Client: The target is a glycine reductase complex protein from Vescimonas, possibly just one domain of it.

Target sequence: MYLIVTNNPMAAKEFAGQGEVRLYPEDTYREILVRARDLVYIGHRLCNHPLYGSLRPHETPYRTVVLSDRPQTPDEEECLIMSEAITRIDTFTPPDRAKMPQRILEDYQMIDCSLVRNTFAF

Starting minibinder: SNNFSKKELEFLDEAKDIHENSPKLTFQEKLEEIKKRAKKVKPEAIIKLMANKVEDARLAGLLEIIAQEAMKKKDFDYYFKKYVLN

Predicted complex (target, then binder):
């Protein structure tokens, strides 16, 4: 089973059977990465790369991070992956989803779900 | 780095057309139509195209999905790191 940290309500619904879903619908993409980073720092294993589904990270408002459901010894490489991901997205101006049409938001939600789905097949 | 074959640029033009000019197609229908055209190019070239030649983030998302489905996870991770993450 997994721990799933997301701001994407579509992902929360689709992946509810995969473990504990922590849905933060008001979080930015960055805030999701910070929450996931803090969990990786206390020993949750990182199950997907935090920047997959962010081909242009300044344009998508949605992120889903999949973690192991139980913490173990923190993994230095996964800690670095999280810190570097946050540093990278800080080079961009974040998107303003309040200015995005609902259809565009739904496309980004569907892309996020599609890219995360492969995490559970393996 | 920015050298793309004629087939690769033709694919990109087709993908842009499907994405922009098919208002009646659903997300899944657009994905399947673009995937048919993607057969003419190598999956790693799709990642390179999306990283260097695609301005529309939703089209880039469709291309990432297609590339991810067309290759082993290890190969996808390698090329994503090479072309997208640097």
């Amino acid at each position: 089973m997994y721990l799933i940290v997301t701001n994407n309500p579509m992902a929360a619904k689709e992946f509810a059977g995969q473990g504990e879903v922590r849905l933060y619908p008001e979080d930015t993409y960055r805030e999701i990465l910070v929450r996931a980073r803090d969990l990786v720092y206390i020993g949750h294993r990182l199950c997907n790369h935090p920047l997959y589904g962010s081909l242009r990270p300044h344009e998508t408002p949605y992120r889903t991070v999949v973690l192991s459901d139980r913490p173990q010894t923190p993994d230095e490489e996964e800690c670095l992956i999280m810190s570097e991901a946050i540093t990278r997205i800080d080079t961009f101006t974040p998107p303003d989803r309040a200015k995005m049409p609902q259809r565009i938001l739904e496309d980004y939600q569907m892309i996020d779900c599609s890219l995360v789905r492969n995490t559970f097949a393996f | 780095s920015n050298n793309f074959s004629k087939k690769e640029l033709e694919f990109l033009d087709e993908a842009k057309d499907i994405h922009e000019n098919s208002p009646k197609l659903t997300f899944q229908e657009k994905l399947e139509e673009i995937k048919k055209r993607a057969k003419k190019v190598k999956p790693e070239a799709i990642i390179k195209l999306m990283a260097n030649k695609v301005e529309d983030a939703r089209l880039a998302g469709l291309l990432e999905i297609i590339a991810q489905e067309a290759m082993k996870k290890k190969d996808f991770d390698y090329y994503f790191k090479k072309y997208v993450l640097n």

Consultant: The structures and changes in binding I describe are all computed, and none is measured.

Client: What does R58F do to the binder?

Consultant: It is predicted to be deleterious. R58, in the binder's fourth helix, lies against the target's I104, D107, Y108 and I111 and forms a salt bridge with D107. Phenylalanine keeps most of that packing but loses I104 and the bridge. Arginine probably suits this spot because it combines a long nonpolar stem with a charged tip. The starting design remains the incumbent.

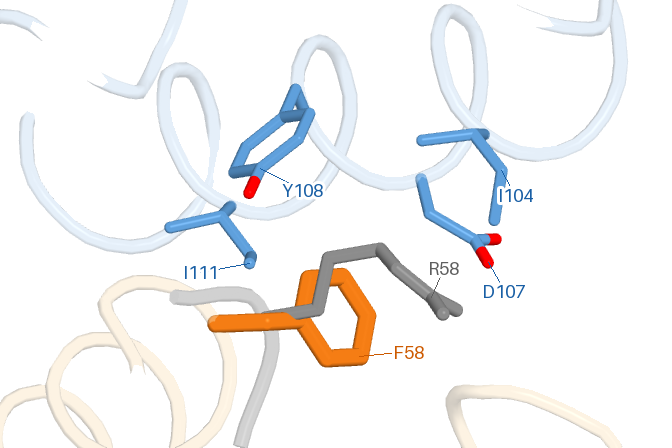
R58F beside the target's I104, D107, Y108 and I111, with the old side chain gray, the new one orange and target residues blue. The close-ups each come from a single predicted structure, whose polar contacts are dashed; the description keeps to bonds found in a majority of the models.

Client: How about R58W+Q68Y?

Consultant: Predicted affinity is much lower. Tryptophan cannot make R58's salt bridge, and tyrosine replaces the binder's Q68, which hydrogen-bonds to the target's N118. This variant cannot be placed reliably on the target, so its contacts are unknown and I cannot divide the blame.

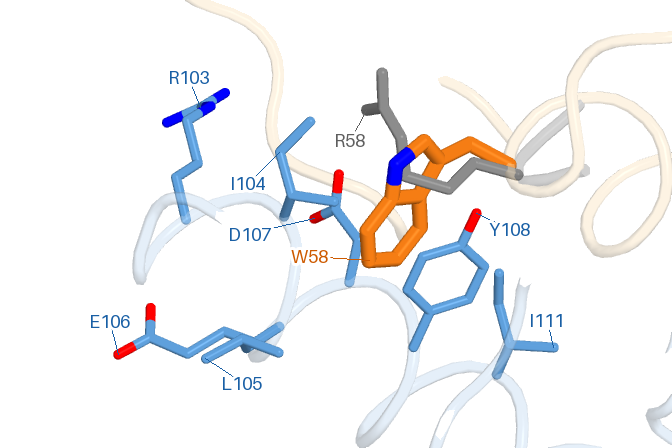
R58W, overlaid on the earlier design's pose, near the target's I104, D107, Y108 and I111.

Client: And F27L+M50Q?

Consultant: That pair is predicted to be beneficial. In the binder's second helix, L27 keeps phenylalanine's contacts with the target's M110 and I111 and adds D107, while neighboring Q28 now meets M110. In the third helix, M50 only grazed the target's L55, whereas Q50 makes a backbone hydrogen bond with the target's R56. Either edit could explain the gain, and both enter the incumbent.

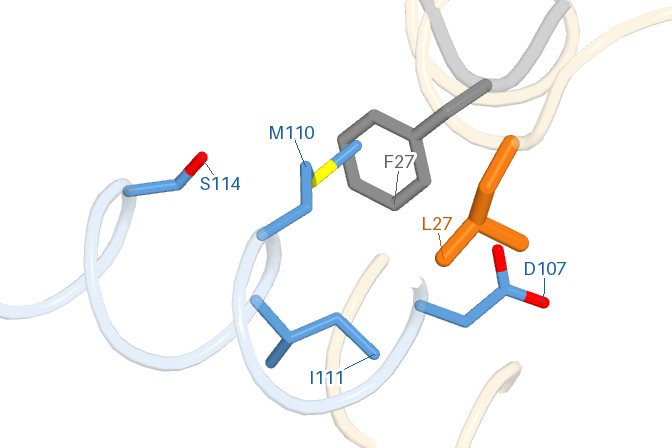
F27L with the target's D107, M110, I111 and S114.

Client: What happens with L27K+A57S?

Consultant: The variant is predicted to be strongly deleterious. In the incumbent, L27 rests on the target's D107, M110 and I111, and A57 on its E59 and Y108. No trustworthy binding arrangement emerges after the edits. A charge beside methionine and isoleucine is a plausible problem, but serine's share is unknown.

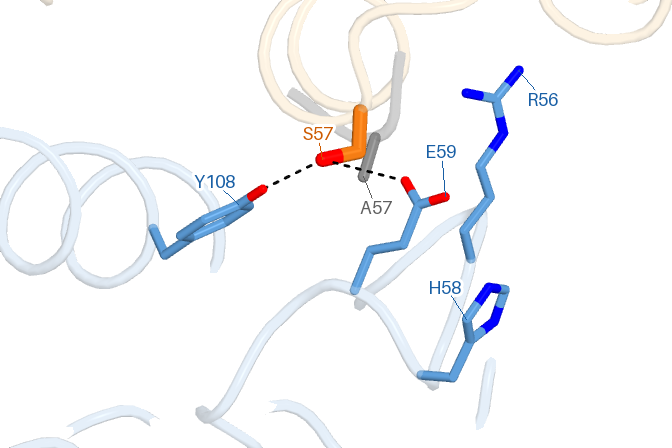
A57S among the target's R56, H58, E59 and Y108.

Client: What about R58Q?

Consultant: Predicted affinity is lower. Glutamine still touches the target's Y108 and I111, but loses I104 and D107, salt bridge included. A shorter, neutral polar side chain apparently cannot stand in for arginine, so R58 stays.

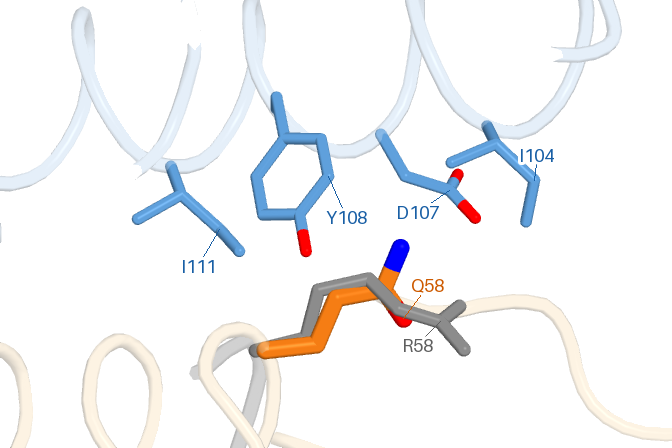
R58Q with the target's I104, D107, Y108 and I111.

Client: How does H19F+I47M fare?

Consultant: Its predicted affinity is higher, and it becomes the incumbent. The positions lie in the binder's first and third helices, and neither consistently touches the target before or after. Elsewhere, the binder's F80 picks up contact with the target's L51. An indirect effect through the binder's fold is possible, but the contacts do not establish the cause.

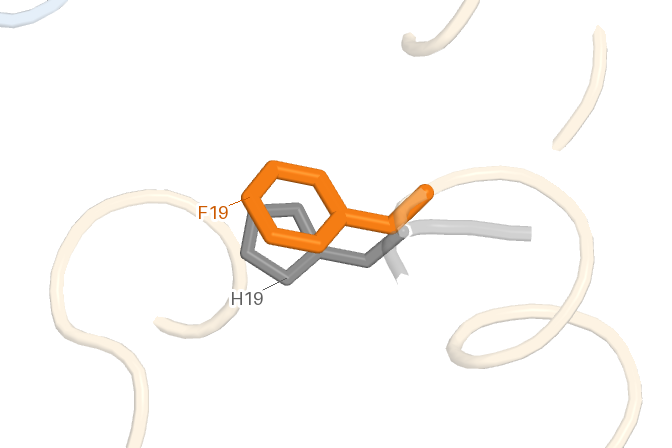
H19F, with no target residue near enough to be drawn.

Client: What is the outlook for R58Y+L85F?

Consultant: Much lower predicted affinity. Tyrosine escapes R58's nearness to the target's positive R103, but gives up the D107 salt bridge and the I111 contact. In the binder's fifth helix, F85 lies against the target's H49, L51 and R88 without L85's backbone hydrogen bond to R88. The binder's Q28 and A57 also lose contacts, and Q68 its bond to the target's N118. The result fits a need for arginine, though both edits may contribute.

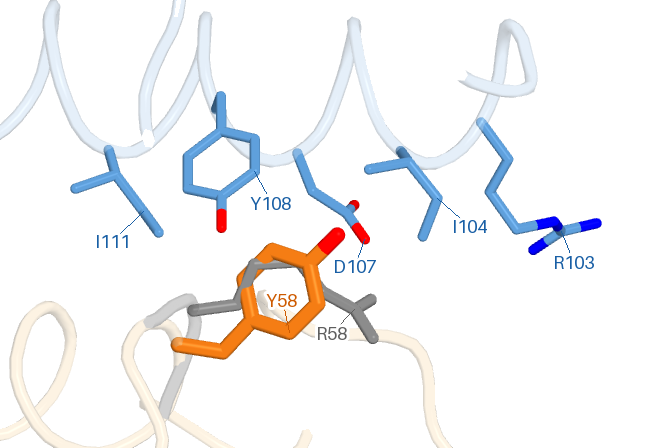
R58Y near the target's R103, I104, D107, Y108 and I111.

Client: And A57G?

Consultant: This edit is predicted to be beneficial, and the incumbent takes it on. A57, in the binder's fourth helix, sat against the target's R56, E59 and Y108. Glycine trades that packing for a backbone hydrogen bond with E59. Removing the methyl group may let the main chain approach more closely, which could outweigh glycine's usual cost to helix stability.

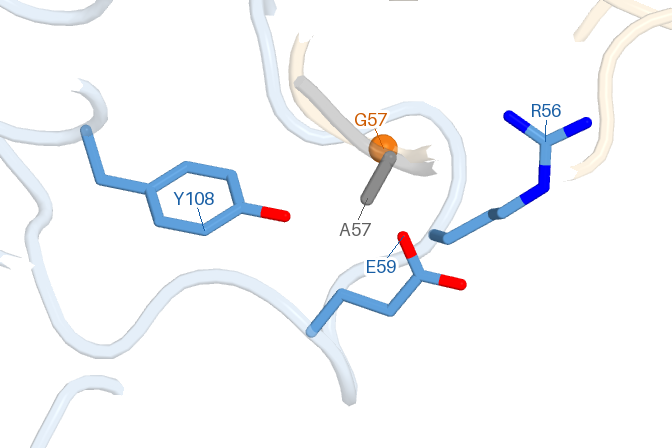
A57G beside the target's R56, E59 and Y108.

Client: What comes of I65E+F76Y?

Consultant: Together they are predicted to be strongly deleterious. The binder's I65 nestles against the target's I111, S114 and L115. Glutamate loses I111 and brings a charge to this largely nonpolar helical surface. Y76 meets the target's Y52 just as F76 did. The binder's L62 gains I111, but its Q28 and K73 lose the target's M110 and F122. I suspect the glutamate, though it is not tested alone.

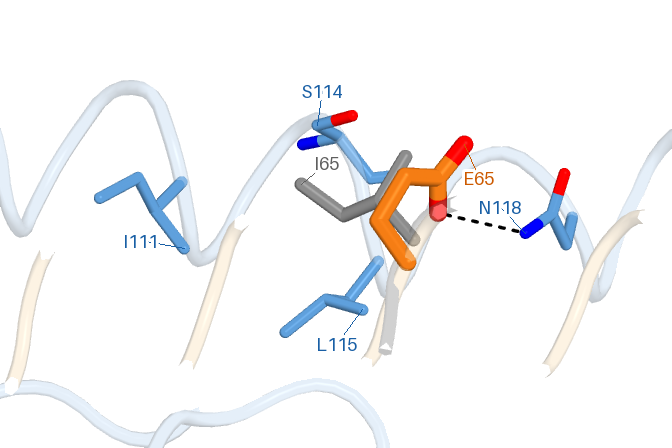
I65E with the target's I111, S114, L115 and N118.

Client: How about L27E+D77S?

Consultant: Predicted affinity falls sharply. The binder's E27 loses the target's I111 and puts a negative charge near its D107. Serine removes the hydrogen bond from the binder's D77 to the target's Y52. The whole binder shifts: its E64 bonds to the target's S54 instead of G53, and its Q68 no longer bonds to N118. Charge repulsion and the lost Y52 bond could each be responsible.

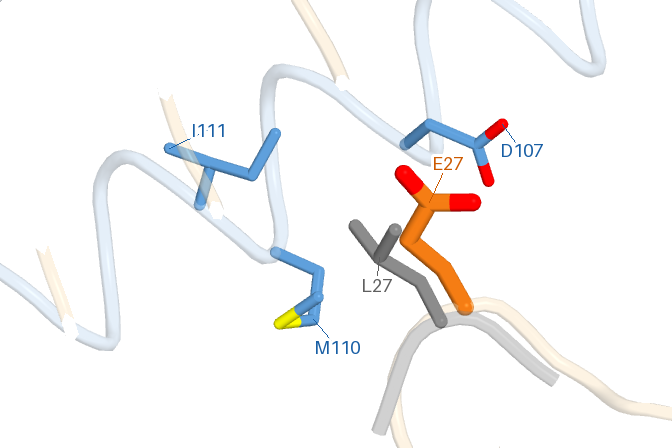
L27E near the target's D107, M110 and I111.

Client: And L27Q+E64K?

Consultant: This variant's predicted affinity is far lower. Q27 keeps leucine's partners and even adds a hydrogen bond to the backbone of the target's D107. K64, in the binder's fourth helix, still touches the target's L115 but loses E64's bond to the G53 backbone, probably because lysine cannot accept a hydrogen bond there. The binder's Q68 also loses its bond to the target's N118. An added hydrogen bond does not guarantee a net gain.

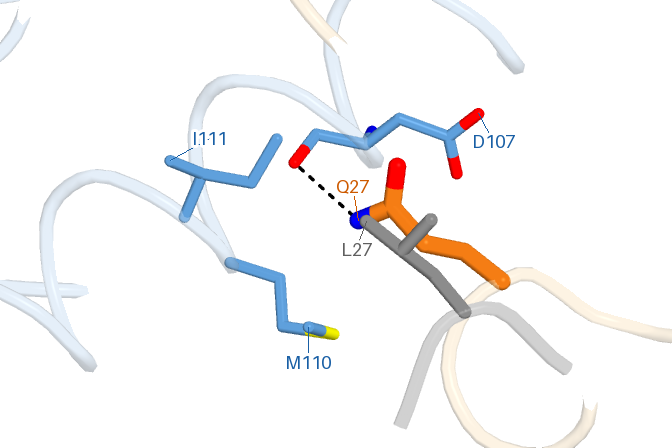
L27Q with the target's D107, M110 and I111.

Client: What does L27F+K73Y give?

Consultant: It is predicted to be highly deleterious. The restored F27 meets the same target residues as leucine. K73, in the binder's fifth helix, lay against the target's F122, whereas tyrosine leaves F122 and only brushes the target's Y52. That loss may matter, but the contacts do not explain so large a drop.

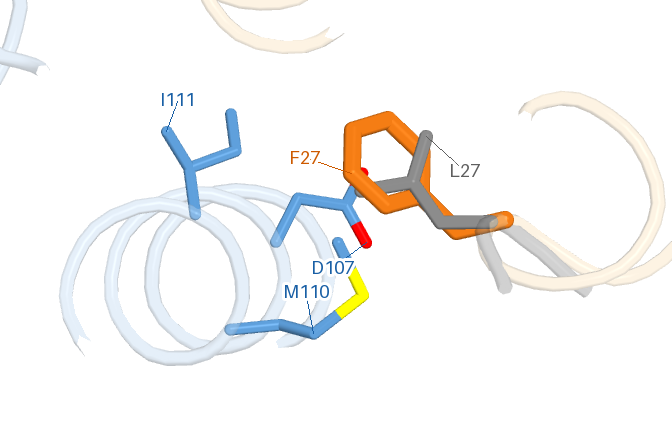
L27F beside the target's D107, M110 and I111.

Client: What about G57N+V84I?

Consultant: Predicted affinity goes down. N57 touches the target's E59 but lacks glycine's backbone hydrogen bond to it. In the binder's fifth helix, I84 keeps valine's contact with the target's L55 and loses its backbone bond to R88. Both side chains are larger, so either might hold the main chain away from its partner.

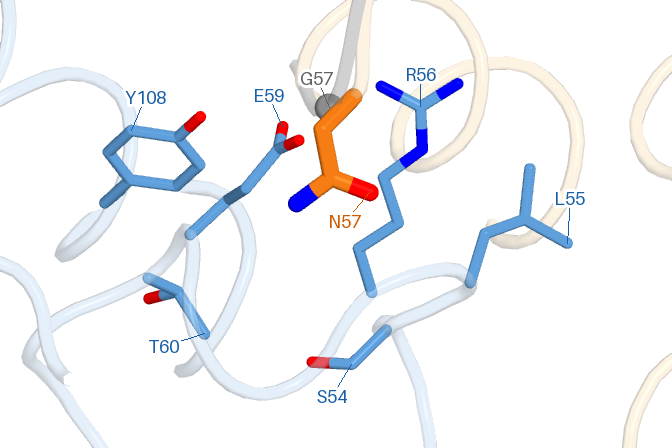
G57N among the target's S54, L55, R56, E59, T60 and Y108.

Client: And K73V+L85F?

Consultant: The pair is predicted to be deleterious. The binder's V73 scarcely reaches the target's F122, which the longer lysine lay against. F85 keeps the backbone bond to the target's R88 this time, but exchanges H49 for L51, and the binder's F80 loses H49 too. Weaker packing at either site could account for it.

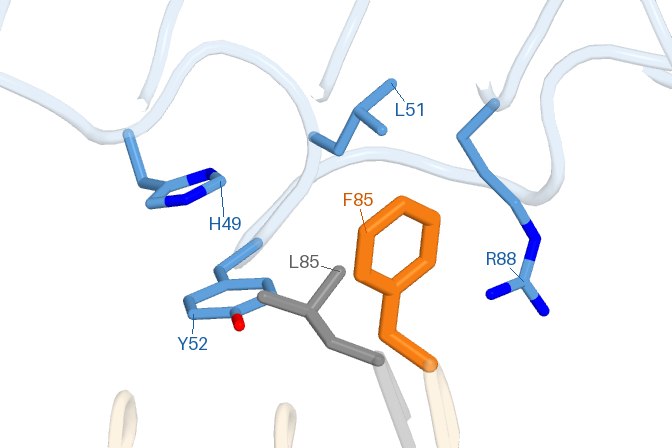
L85F with the target's H49, L51, Y52 and R88.

Client: What is the effect of E64D?

Consultant: Lower predicted affinity. Aspartate keeps the charge but is one carbon shorter. It bonds to the target's S54 instead of the G53 backbone and loses L115. The binder's Q68 swaps the target's N118 for the Y52 backbone, its K73 leaves F122, and its M47 gains L55. Glutamate's reach seems to matter, perhaps because it spans the target's loop and helix.

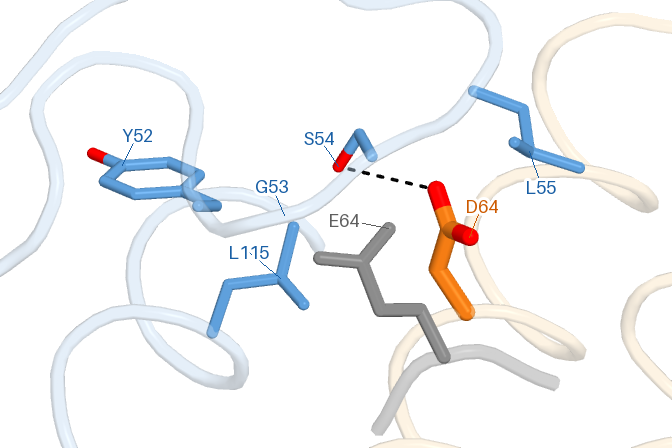
E64D near the target's Y52, G53, S54, L55 and L115.

Client: How does A51L do?

Consultant: It is predicted to be deleterious. A51, in the binder's third helix, only skims the target's L55 and R56, while leucine makes firmer contact with L55. That would ordinarily look favorable, so the contacts do not explain the result. The extra bulk may crowd the loop or the binder itself.

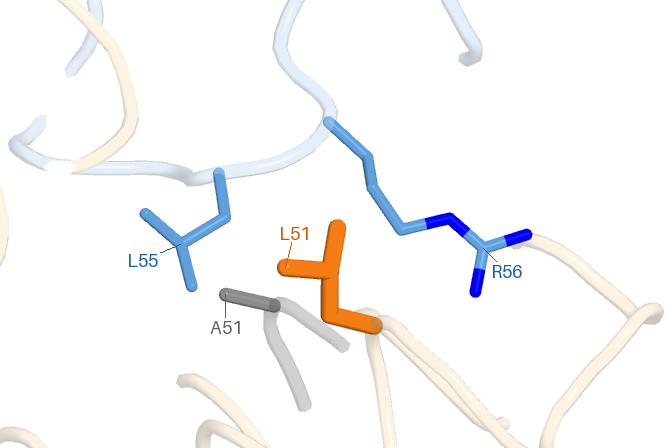
A51L beside the target's L55 and R56.

Client: And K73Q+F76Y?

Consultant: Predicted affinity is lower than the incumbent's. The binder's Q73 loses the target's F122 and finds no lasting partner, while Y76 retains the contact with the target's Y52. Losing F122 is a likely contributor, but a cost from the added hydroxyl cannot be excluded.

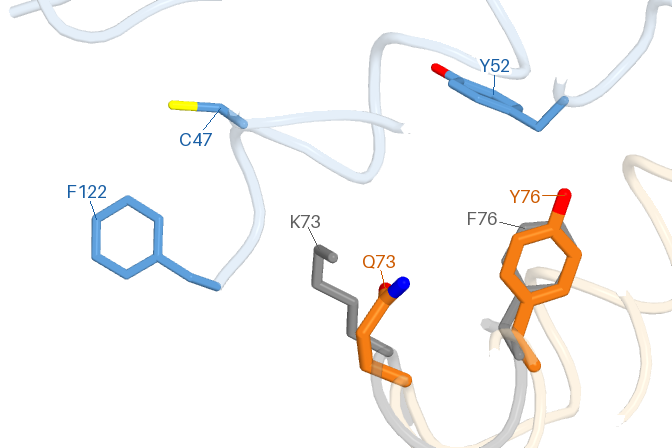
K73Q+F76Y with the target's C47, Y52 and F122.

Client: Which design comes out best overall?

Consultant: The incumbent carrying H19F+F27L+I47M+M50Q+A57G. Its predicted affinity is much higher than the starting design's, and its interface is modelled with confidence. Only A57G has a gain shown in isolation.

Final sequence: SNNFSKKELEFLDEAKDIFENSPKLTLQEKLEEIKKRAKKVKPEAIMKLQANKVEDGRLAGLLEIIAQEAMKKKDFDYYFKKYVLN

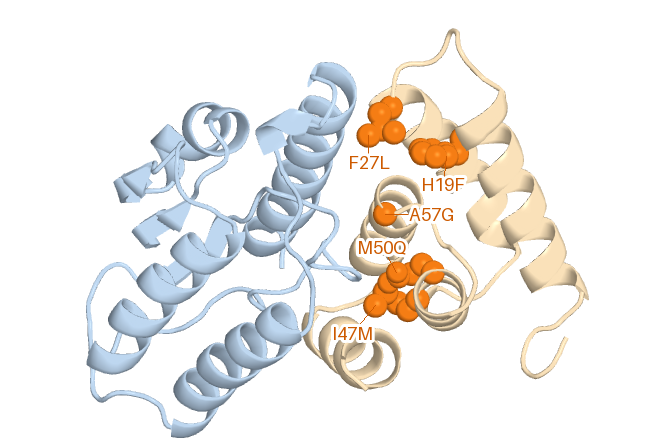
The whole final complex, with the target pale blue, the binder pale orange and side chains that differ from the start as orange spheres.

Client: So what does this target want from a binder?

Consultant: On the target's helical face, the predictions favor arginine at binder position 58, bridging to D107 and lying along I104, Y108 and I111. They also favor aliphatic side chains, with the binder's L27 against M110 and I111 and its I65 against I111 and L115. Farther along, the binder's Q68 hydrogen-bonds to N118, and its K73 reaches F122.

At the target's loops, they favor glutamate at binder position 64, long enough to reach the G53 backbone, glycine at 57 for the backbone bond with E59, and alanine over leucine at 51. The binder's V54 adds a backbone bond to R56. Its aromatic F76 and F80 cover Y52, its D77 hydrogen-bonds to the same residue, and its V84 and L85 make backbone bonds with R88.

The predictions argue against replacing the binder's R58 with an aromatic residue or glutamine, shortening E64, or adding bulk at 51. They also disfavor charges at 27 and 65, lysine at 64, larger residues at 57, 84 and 85, and replacing K73, D77 or F76, though that evidence comes from paired edits and is less certain.